# Replacements in a minibinder against RusA

The target is the crossover junction endodeoxyribonuclease RusA from Thermincola ferriacetica.

Target sequence: MLEKITLIIPGRPVPMVRMTRRGKYVKPRAQQYLDYLNAIAGYCYTVRPRPLLWDNISVDAAVYLPEGRRGDLDNYLKAFLDGLQRGGVFTDDKIVTEARVKIIPCPRGREKAEITIRKIG

Starting binder: EIEVEAEVEPSGGPIDLDTSSEVTIAVEPDDDPTQVTYFQRDRNGNSAKARFRLPRSASRFRRIAAIRLKLWDIFRRLRRSSRRSARERIRLR

Modelled complex:
């Protein structure tokens, strides 16, 4: 049975975009966000065996960003969880019982996300 | 169309996708985005690692993501066939 998935995804991580009634912020950033989720989900679909049959998992994420402006830390985690759910790593978000995210400084051009999902028990 | 070169480095005996205990999918940073790595290990410790070299025209993350299933299929074929390398042409959308 599969016990660990590791994704190392290049490019500046994209935090979750809030869907608010301020329409002008939604369109280009919403598309960027959806593209990022679809890419994460696509990588998840290559993972075998299936179904995973996990009932308790941890998610550990590292967000590599240069110093400067960034999104809120929790929105990066939400983006990763959304992508994983879209990719069928879990359907019920209650099985995610541990989650952590951290920012790791990096030089410009080295941005990436490392996402490790582990079966617990 | 892009041309993709693949190299597979097996370790131990044959590996079965259905018994894999861990999977790693790594796409290298943009300054060397020509490399994508798939790694698998089964419960017996047998493993296989594939490195894909892509032309710069396919180096953007979105293009690599768009061809991901084709890269995975190449990895599976090489792992099964005793071959350690291949060149494949992949159609970009």
């Amino acid at each position: 049975m599969l016990e660990k998935i590791t994704l190392i995804i290049p490019g500046r991580p994209v935090p979750m975009v809030r869907m608010t009634r301020r329409g002008k912020y939604v369109k280009p950033r919403a598309q960027q966000y959806l593209d990022y989720l679809n890419a994460i989900a696509g990588y998840c679909y290559t993972v075998r065996p299936r179904p995973l049959l996990w009932d308790n998992i941890s998610v550990d994420a590292a967000v590599y960003l240069p110093e400067g402006r960034r999104g809120d830390l929790d929105n990066y985690l939400k983006a990763f969880l959304d992508g994983l759910q879209r990719g069928g790593v879990f359907t019920d978000d209650k099985i995610v019982t541990e989650a952590r995210v951290k920012i790791i400084p990096c030089p410009r051009g080295r941005e990436k996300a490392e996402i490790t999902i582990r079966k617990i028990g | 169309e892009i041309e993709v070169e693949a190299e597979v480095e097996p370790s131990g005996g044959p590996i079965d996708l259905d018994t894999s205990s861990e999977v790693t999918i790594a796409v290298e940073p943009d300054d060397d985005p020509t490399q994508v790595t798939y790694f698998q290990r089964d419960r017996n410790g047998n493993s296989a690692k594939a490195r894909f070299r892509l032309p710069r025209s396919a180096s953007r993350f979105r293009r690599i993501a768009a061809i991901r299933l084709k890269l995975w299929d190449i990895f599976r074929r090489l792992r099964r066939s005793s071959r350690r390398s291949a060149r494949e042409r992949i159609r970009l959308r």

Every structure and binding outcome here was computed, and none was measured.

## Ser21 to Met and Val23 to Ser

The binder's Ser21 and Val23, both in its second strand, made backbone hydrogen bonds along target Glu3, Lys4 and Thr6, and Val23 also rested against target Val47. Once both replacements were introduced, the predicted interaction weakened, so the starting design remained the current lead. No reliable pose emerged, but serine may have offered too little nonpolar surface to target Val47.

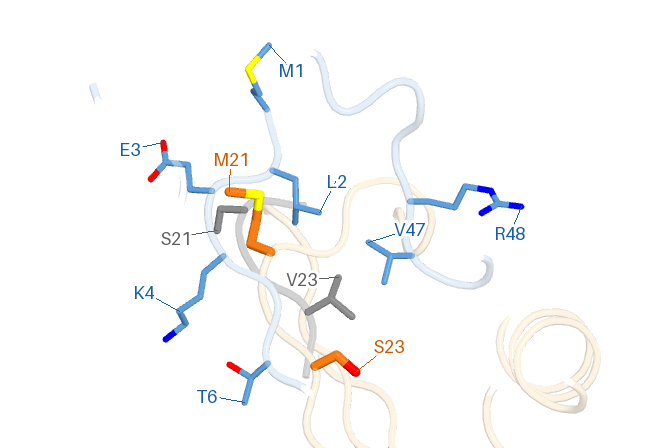
Ser21 to Met and Val23 to Ser on the earlier pose near target Lys4 and Val47, with old side chains gray, new ones orange and target residues blue. These views use one predicted model apiece and draw its polar contacts as dashes; only those that persist from model to model count as bonds in the text.

## Asp18 to Ile, Glu22 to Asp and Ala26 to Val

Loop residue Asp18 grazed target Pro49. On the strand, Glu22 formed a salt bridge with target Lys4, and Ala26 contacted target Ile8. This mutant was expected to weaken the complex greatly. It could not be placed with confidence; the shorter aspartate may have reached target Lys4 poorly, though any of the three could have been responsible.

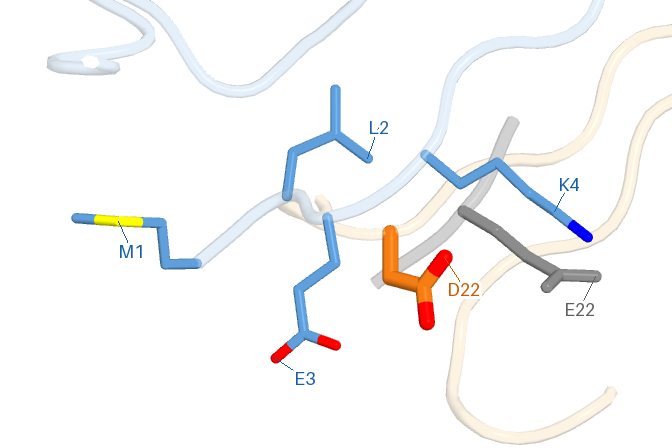
Glu22 to Asp, overlaid on the earlier pose beside target Glu3 and Lys4.

## Leu17 to Glu and Asp18 to Tyr

Both loop residues brushed target Pro49, and Leu17 also approached target Arg48. With the pair applied, modelled binding fell sharply and no dependable pose remained. Such marginal contacts did not explain so large a loss.

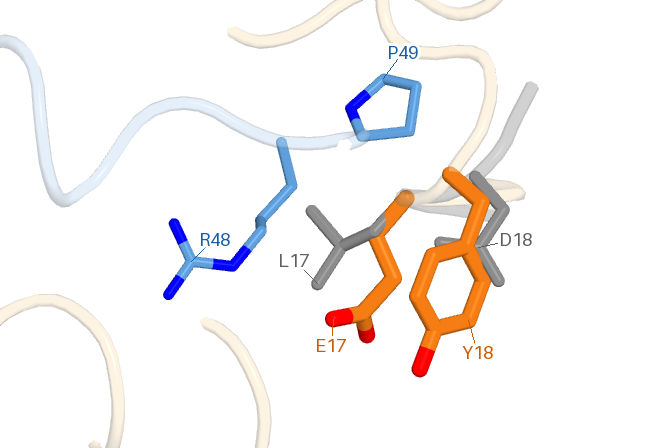
Leu17 to Glu and Asp18 to Tyr, overlaid on the earlier pose near target Arg48 and Pro49.

## Val27 to Ile and Arg62 to Ile

Val27 hydrogen-bonded to the backbone of target Ile8 and sat against target Pro10 and Tyr43. Arg62, on the binder's first helix, paired with target Asp35. The prediction marked this mutant as affinity-lowering. Ile27 kept the valine's contacts while Ile62 made no lasting ones, so the missing salt bridge was a plausible cause.

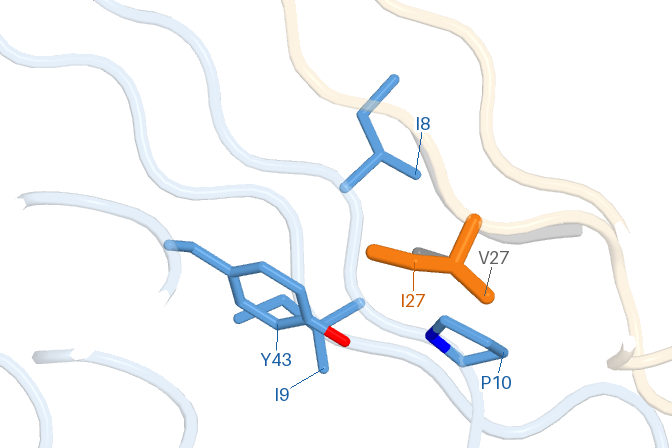
Val27 to Ile beside target Ile8, Pro10 and Tyr43.

## Val23 to Met, Ile64 to Glu and Ala65 to Gly

Val23 leaned on target Val47, while in the helix Ile64 skimmed target Tyr43 and Ala65 met target Ala39. Binding was expected to drop far below that of the current lead. The pose was uncertain. Glycine tends to destabilize helices, and glutamate put a charge where a hydrophobic group had been, so either might have contributed.

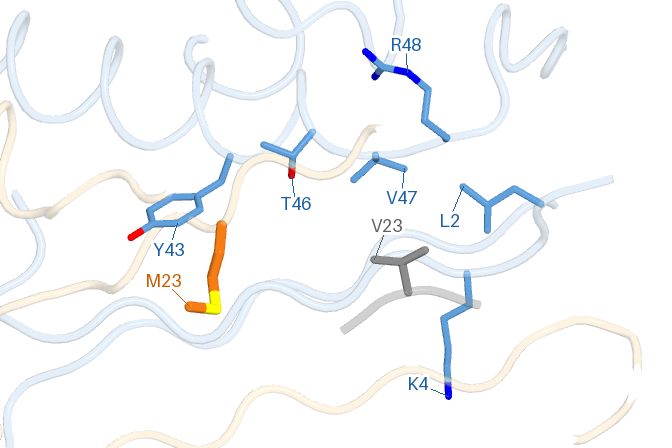
Val23 to Met, overlaid on the earlier pose near target Leu2 and Val47.

## Ile25 to Leu and Phe61 to Tyr

Ile25 made backbone bonds with target Thr6 and Ile8 and contacted target Leu7 and Tyr43. Helix residue Phe61 lay against target Ile9, Pro10, Ala39 and Tyr43. With these replacements, the predicted interaction strengthened greatly, and the mutant became the current lead.

The binder shifted. Leu25 kept the backbone bonds and now met target Tyr43 and Val47, while Tyr61 covered target Ala39, Gly42 and Tyr43. The binder's Pro29 gained target Arg110 and Lys112, and its Arg68 left target Gly42 to bond with the backbone of target Thr46. The pair probably seated the binder better against the target helix, but their shares could not be separated.

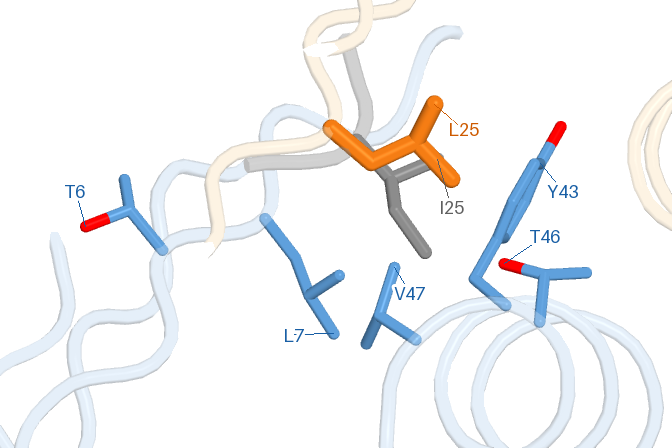
Ile25 to Leu among target Leu7, Tyr43 and Val47.

## Ser20 to Glu and Ser21 to Thr

Ser20, just before the strand, bonded to the backbone of target Leu2, and Ser21 to that of target Glu3 and Lys4. The replacements were expected to weaken the complex substantially. Those bonds survived, and the new side chains even contacted target Leu2 and Glu3. However, binder Pro29 lost target Arg110 and binder Tyr61 lost target Ala39. Placing Glu20 near the acidic target Glu3 may have been unfavorable.

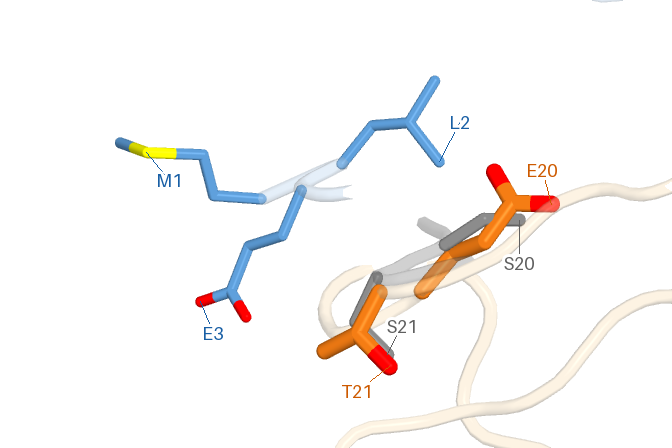
Ser20 to Glu and Ser21 to Thr beside target Met1, Leu2 and Glu3.

## Ser21 to Gln and Val27 to Phe

Ser21 paired with the target's backbone at one end of the strand, and Val27 nestled against target Pro10 and Tyr43 at the other. When both were replaced, computed binding became much weaker. The two positions kept their partners, but the pose moved and binder Pro29 came away from target Arg110 and Lys112. The bulky phenylalanine may have displaced the adjoining loop.

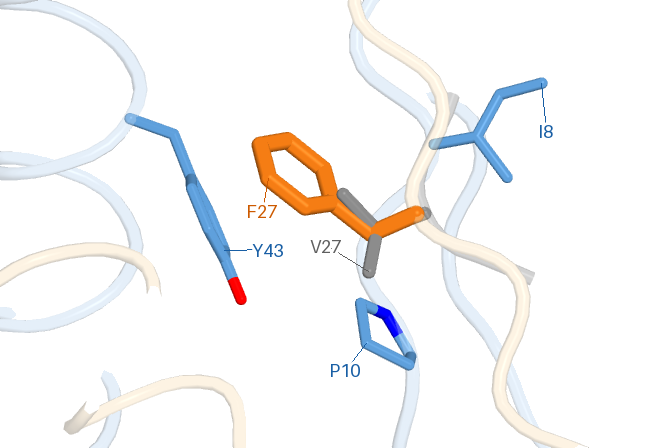
Val27 to Phe beside target Ile8, Pro10 and Tyr43.

## Val23 to Thr and Arg56 to Phe

In the current lead, Val23 contacted target Leu2 and Val47, and loop residue Arg56 only just reached target Gly109. The mutant was predicted to be strongly affinity-lowering. In a shifted pose, Thr23 retained only its backbone bonding to target Thr6, Phe56 had no stable partner, and binder Leu25 and Pro29 lost contacts. Threonine resembles valine in shape, so its hydroxyl may have suited this nonpolar spot poorly.

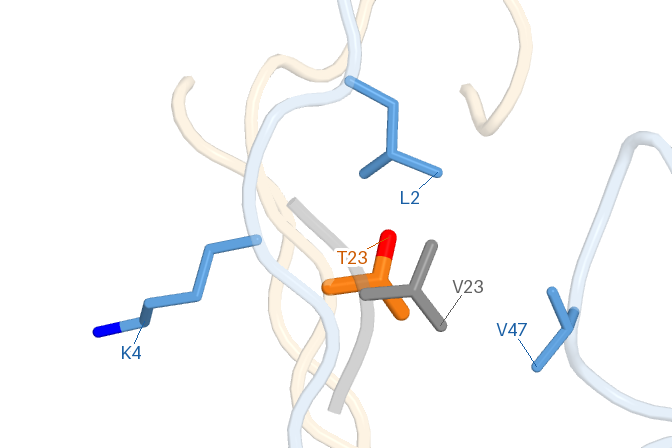
Val23 to Thr near target Leu2, Lys4 and Val47.

## Leu25 to Arg and Ile64 to Tyr

Leu25 sat against target Tyr43 and Val47, and Ile64 lightly touched target Tyr43 and Thr46. Expected binding decreased steeply relative to the current lead. No trustworthy pose was found. A large charged group probably fitted badly in the hydrophobic site at 25, although Tyr64 could also have crowded the interface.

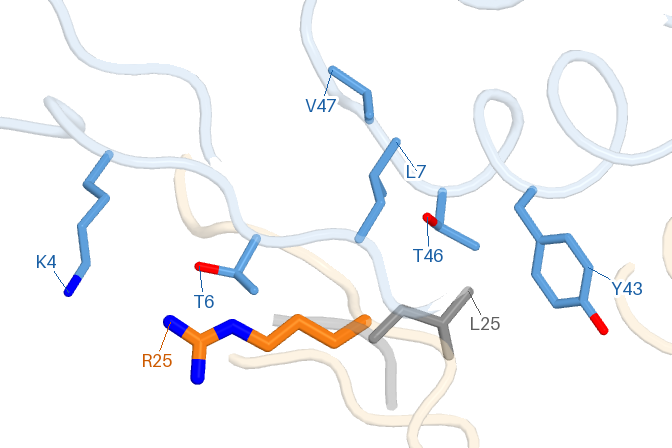
Leu25 to Arg among target Leu7, Tyr43 and Val47.

## Pro10 to Phe, Ser21 to Thr and Val23 to Ile

The binder's Pro10, in its first strand, had no regular target partner. Ser21 made backbone bonds, and Val23 contacted target Leu2 and Val47. Once all three were replaced, the modelled interaction strengthened, making this the current lead.

Phe10 stayed off the interface, and Thr21 and Ile23 kept their predecessors' contacts. Binder Leu25 traded target Tyr43 for Thr46, to which binder Tyr61 also gained a hydrogen bond. Isoleucine may have filled its site better, though it was not tested alone. Thr21's presence here also made Glu20 the likelier problem in the earlier pair.

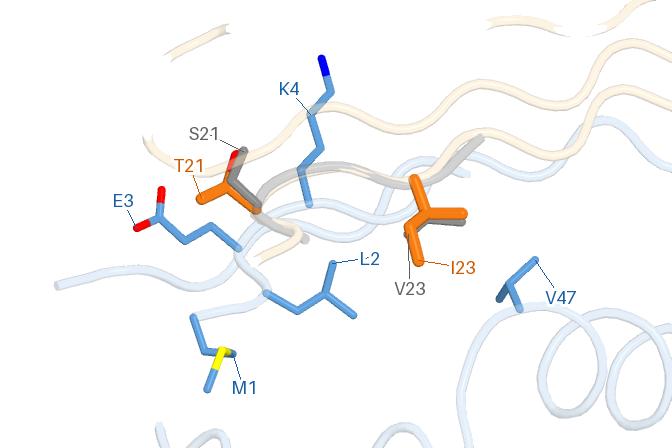
Ser21 to Thr and Val23 to Ile near target Leu2, Glu3 and Val47.

## Ser20 to Asp, Leu25 to Ile and Val27 to Leu

Ser20 bonded to target Leu2, Leu25 contacted target Thr46 and Val47, and Val27 met target Pro10 and Tyr43. This combination was expected to leave the complex far weaker. Its pose could not be established. Restoring isoleucine may have undone the earlier repacking, but an acid at 20 and a larger residue at 27 were also suspects.

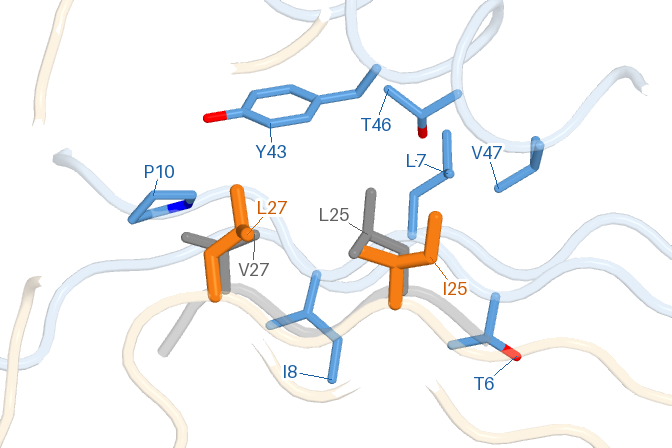
Leu25 to Ile and Val27 to Leu beside target Pro10, Tyr43 and Val47.

## Leu25 to Tyr and Glu28 to Lys

Leu25 faced target Thr46 and Val47, and loop residue Glu28 formed a salt bridge with target Lys112. With both replacements applied, predicted binding weakened severely. The binder docked differently, with Tyr25 against target Leu77 and bonded to the backbone of target Ala99, while Lys28 found no steady partner. An oversized ring and a reversed charge could each have disfavored the original site.

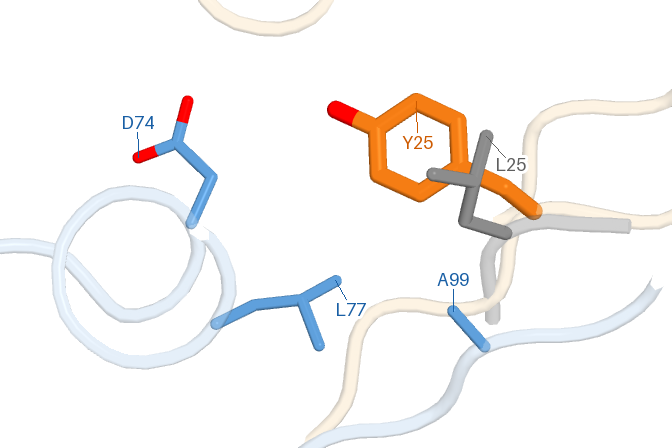
Leu25 to Tyr near target Asp74, Leu77 and Ala99, with the old binder laid onto the new pose.

## Asp18 to Glu and Ile23 to Lys

Asp18 now had no consistent target contact, while Ile23 lay against target Leu2 and Val47. The mutant came out as affinity-enhancing in the prediction and became the current lead.

Glu18 remained free. Lys23 preserved the backbone bonds and both nonpolar contacts, probably through the hydrocarbon part of its side chain. Binder Leu25 exchanged target Val47 for Leu7 and Tyr43, and binder Tyr38 reached target Thr46. This repacking may have outweighed the loss of binder Glu22's salt bridge and binder Tyr61's hydrogen bond.

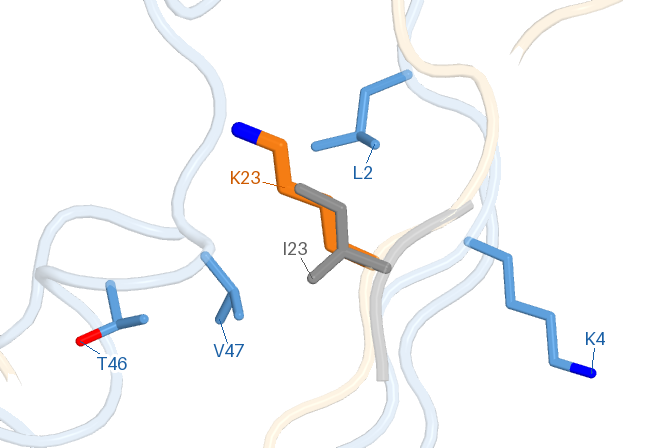
Ile23 to Lys beside target Leu2, Lys4 and Val47.

## Glu22 to Asp and Leu25 to Val

Glu22 still rested on target Lys4, and Leu25 contacted target Leu7, Tyr43 and Thr46. Binding was expected to fall well below the current lead's, and the model gave no convincing pose. Both replacements shortened a side chain, perhaps leaving gaps at the interface.

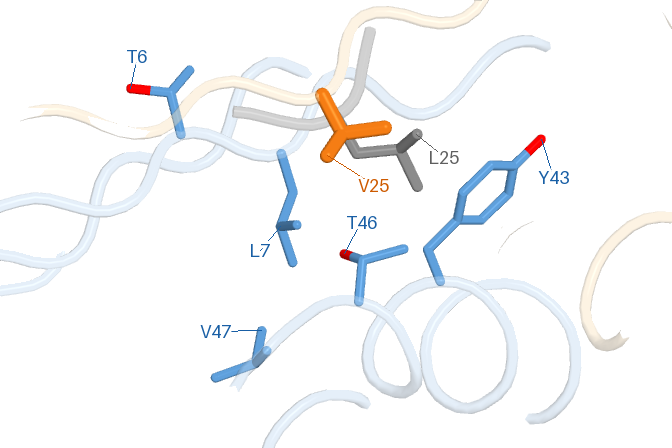
Leu25 to Val among target Leu7, Tyr43 and Thr46.

## Glu22 to Leu and Leu25 to His

Glu22 again started against target Lys4, and Leu25 between the target's strand and helix. Once these replacements were introduced, the computed interaction weakened greatly. There was no reliable pose to inspect, but a polar ring was probably a poor substitute for leucine, and Leu22 also removed an acid beside the target lysine.

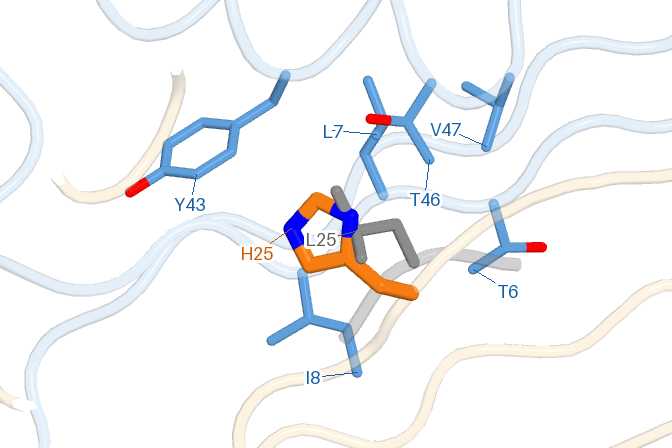
Leu25 to His, overlaid on the earlier pose near target Leu7, Tyr43 and Thr46.

## Lys23 to Glu and Glu28 to Met

Lys23 lay across target Leu2 and Val47, while Glu28 now only grazed target Pro10 and Arg110. The pair was expected to weaken the complex considerably. Met28 contacted target Pro10 and binder Glu22 regained its salt bridge, but Glu23 kept only backbone bonds. Binder Pro29 and Tyr38 also lost contacts. Glutamate's shorter nonpolar stretch may have been inadequate at 23.

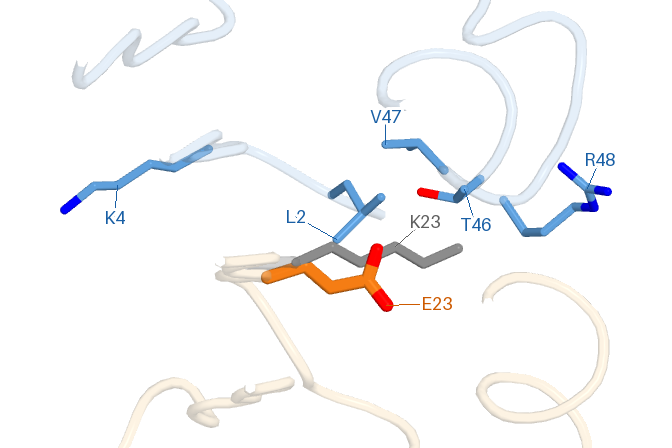
Lys23 to Glu near target Leu2, Val47 and Arg48.

## Lys23 to Glu and Asp30 to Glu

Lys23 contacted target Leu2 and Val47, and loop residue Asp30 sat near the like-charged target Glu111. With both replaced, modelled binding dropped sharply. Glu23 reached target Val47 and Arg48, bonding to the latter's backbone, but lost target Leu2. Glu30 touched target Gly109, while binder Tyr38, Tyr61 and Ile64 each lost a contact with the target helix. Two large losses sharing Glu23 implicated that replacement without isolating it.

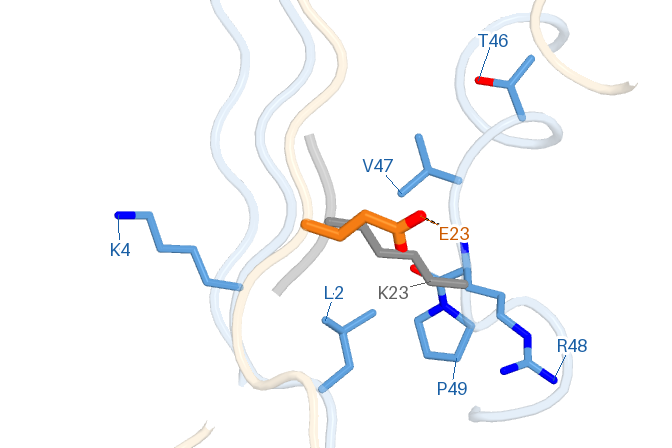
Lys23 to Glu beside target Leu2, Val47, Arg48 and Pro49.

## Pro29 to Ala and Arg60 to Asn

Pro29 contacted target Pro10, Arg110 and Lys112, and helix residue Arg60 brushed target Pro10 and Tyr43. This mutant was predicted to be roughly affinity-preserving, and the current lead was kept. Ala29 retained only target Pro10, and Asn60 had no steady contact. Pro29's contacts with target Arg110 and Lys112 therefore seemed dispensable, and their loss in earlier mutants may have been only a symptom.

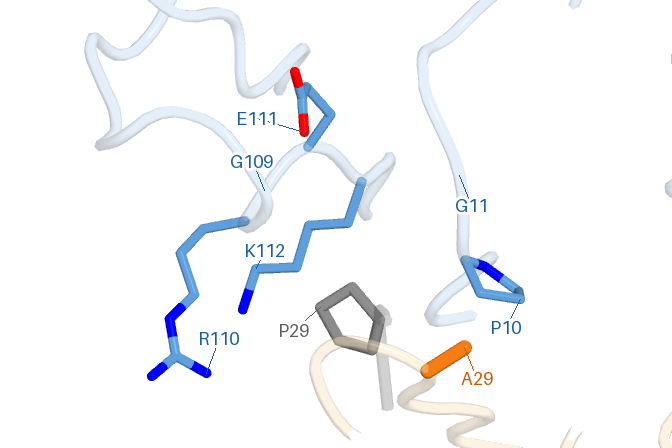
Pro29 to Ala near target Pro10, Arg110 and Lys112.

## The final design and what RusA wants from a binder

The best design came from the Asp18 to Glu and Ile23 to Lys mutant, and also carried Phe10, Thr21, Leu25 and Tyr61. It had a confident modelled interface and was predicted to bind far better than the start.

Final binder: EIEVEAEVEFSGGPIDLETSTEKTLAVEPDDDPTQVTYFQRDRNGNSAKARFRLPRSASRYRRIAAIRLKLWDIFRRLRRSSRRSARERIRLR

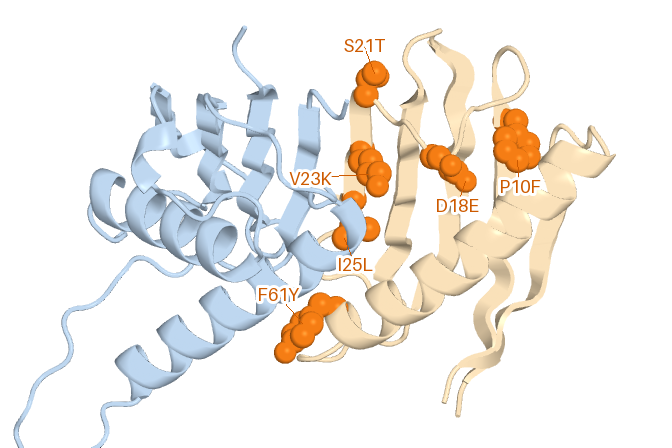
The final complex, with the target pale blue, the binder pale orange and side chains that differ from the start as orange spheres.

The predictions favored a binder whose residues 20 to 27 paired backbone to backbone with target Leu2 through Ile8. On the binder's helix, Tyr61, Ile64, Ala65 and Arg68 covered the target helix from Ala39 to Thr46, helped by Tyr38 from the third strand.

The preferred strand had leucine at 25, introduced together with tyrosine at 61, and a compact valine at 27 against target Pro10 and Tyr43. Position 23 favored enough hydrocarbon to meet target Leu2 and Val47, as isoleucine and lysine provided. Serine at 20, serine or threonine at 21 and glutamate at 22 completed the pattern.

The predictions disfavored mutants with acids at 20, with serine, threonine or glutamate at 23, with larger residues at 27, or with any tested substitute for Glu22 or Leu25. Methionine at 23 also appeared in a poor mutant, so hydrophobicity was no guarantee. Since every mutant combined replacements, these preferences remain inferences.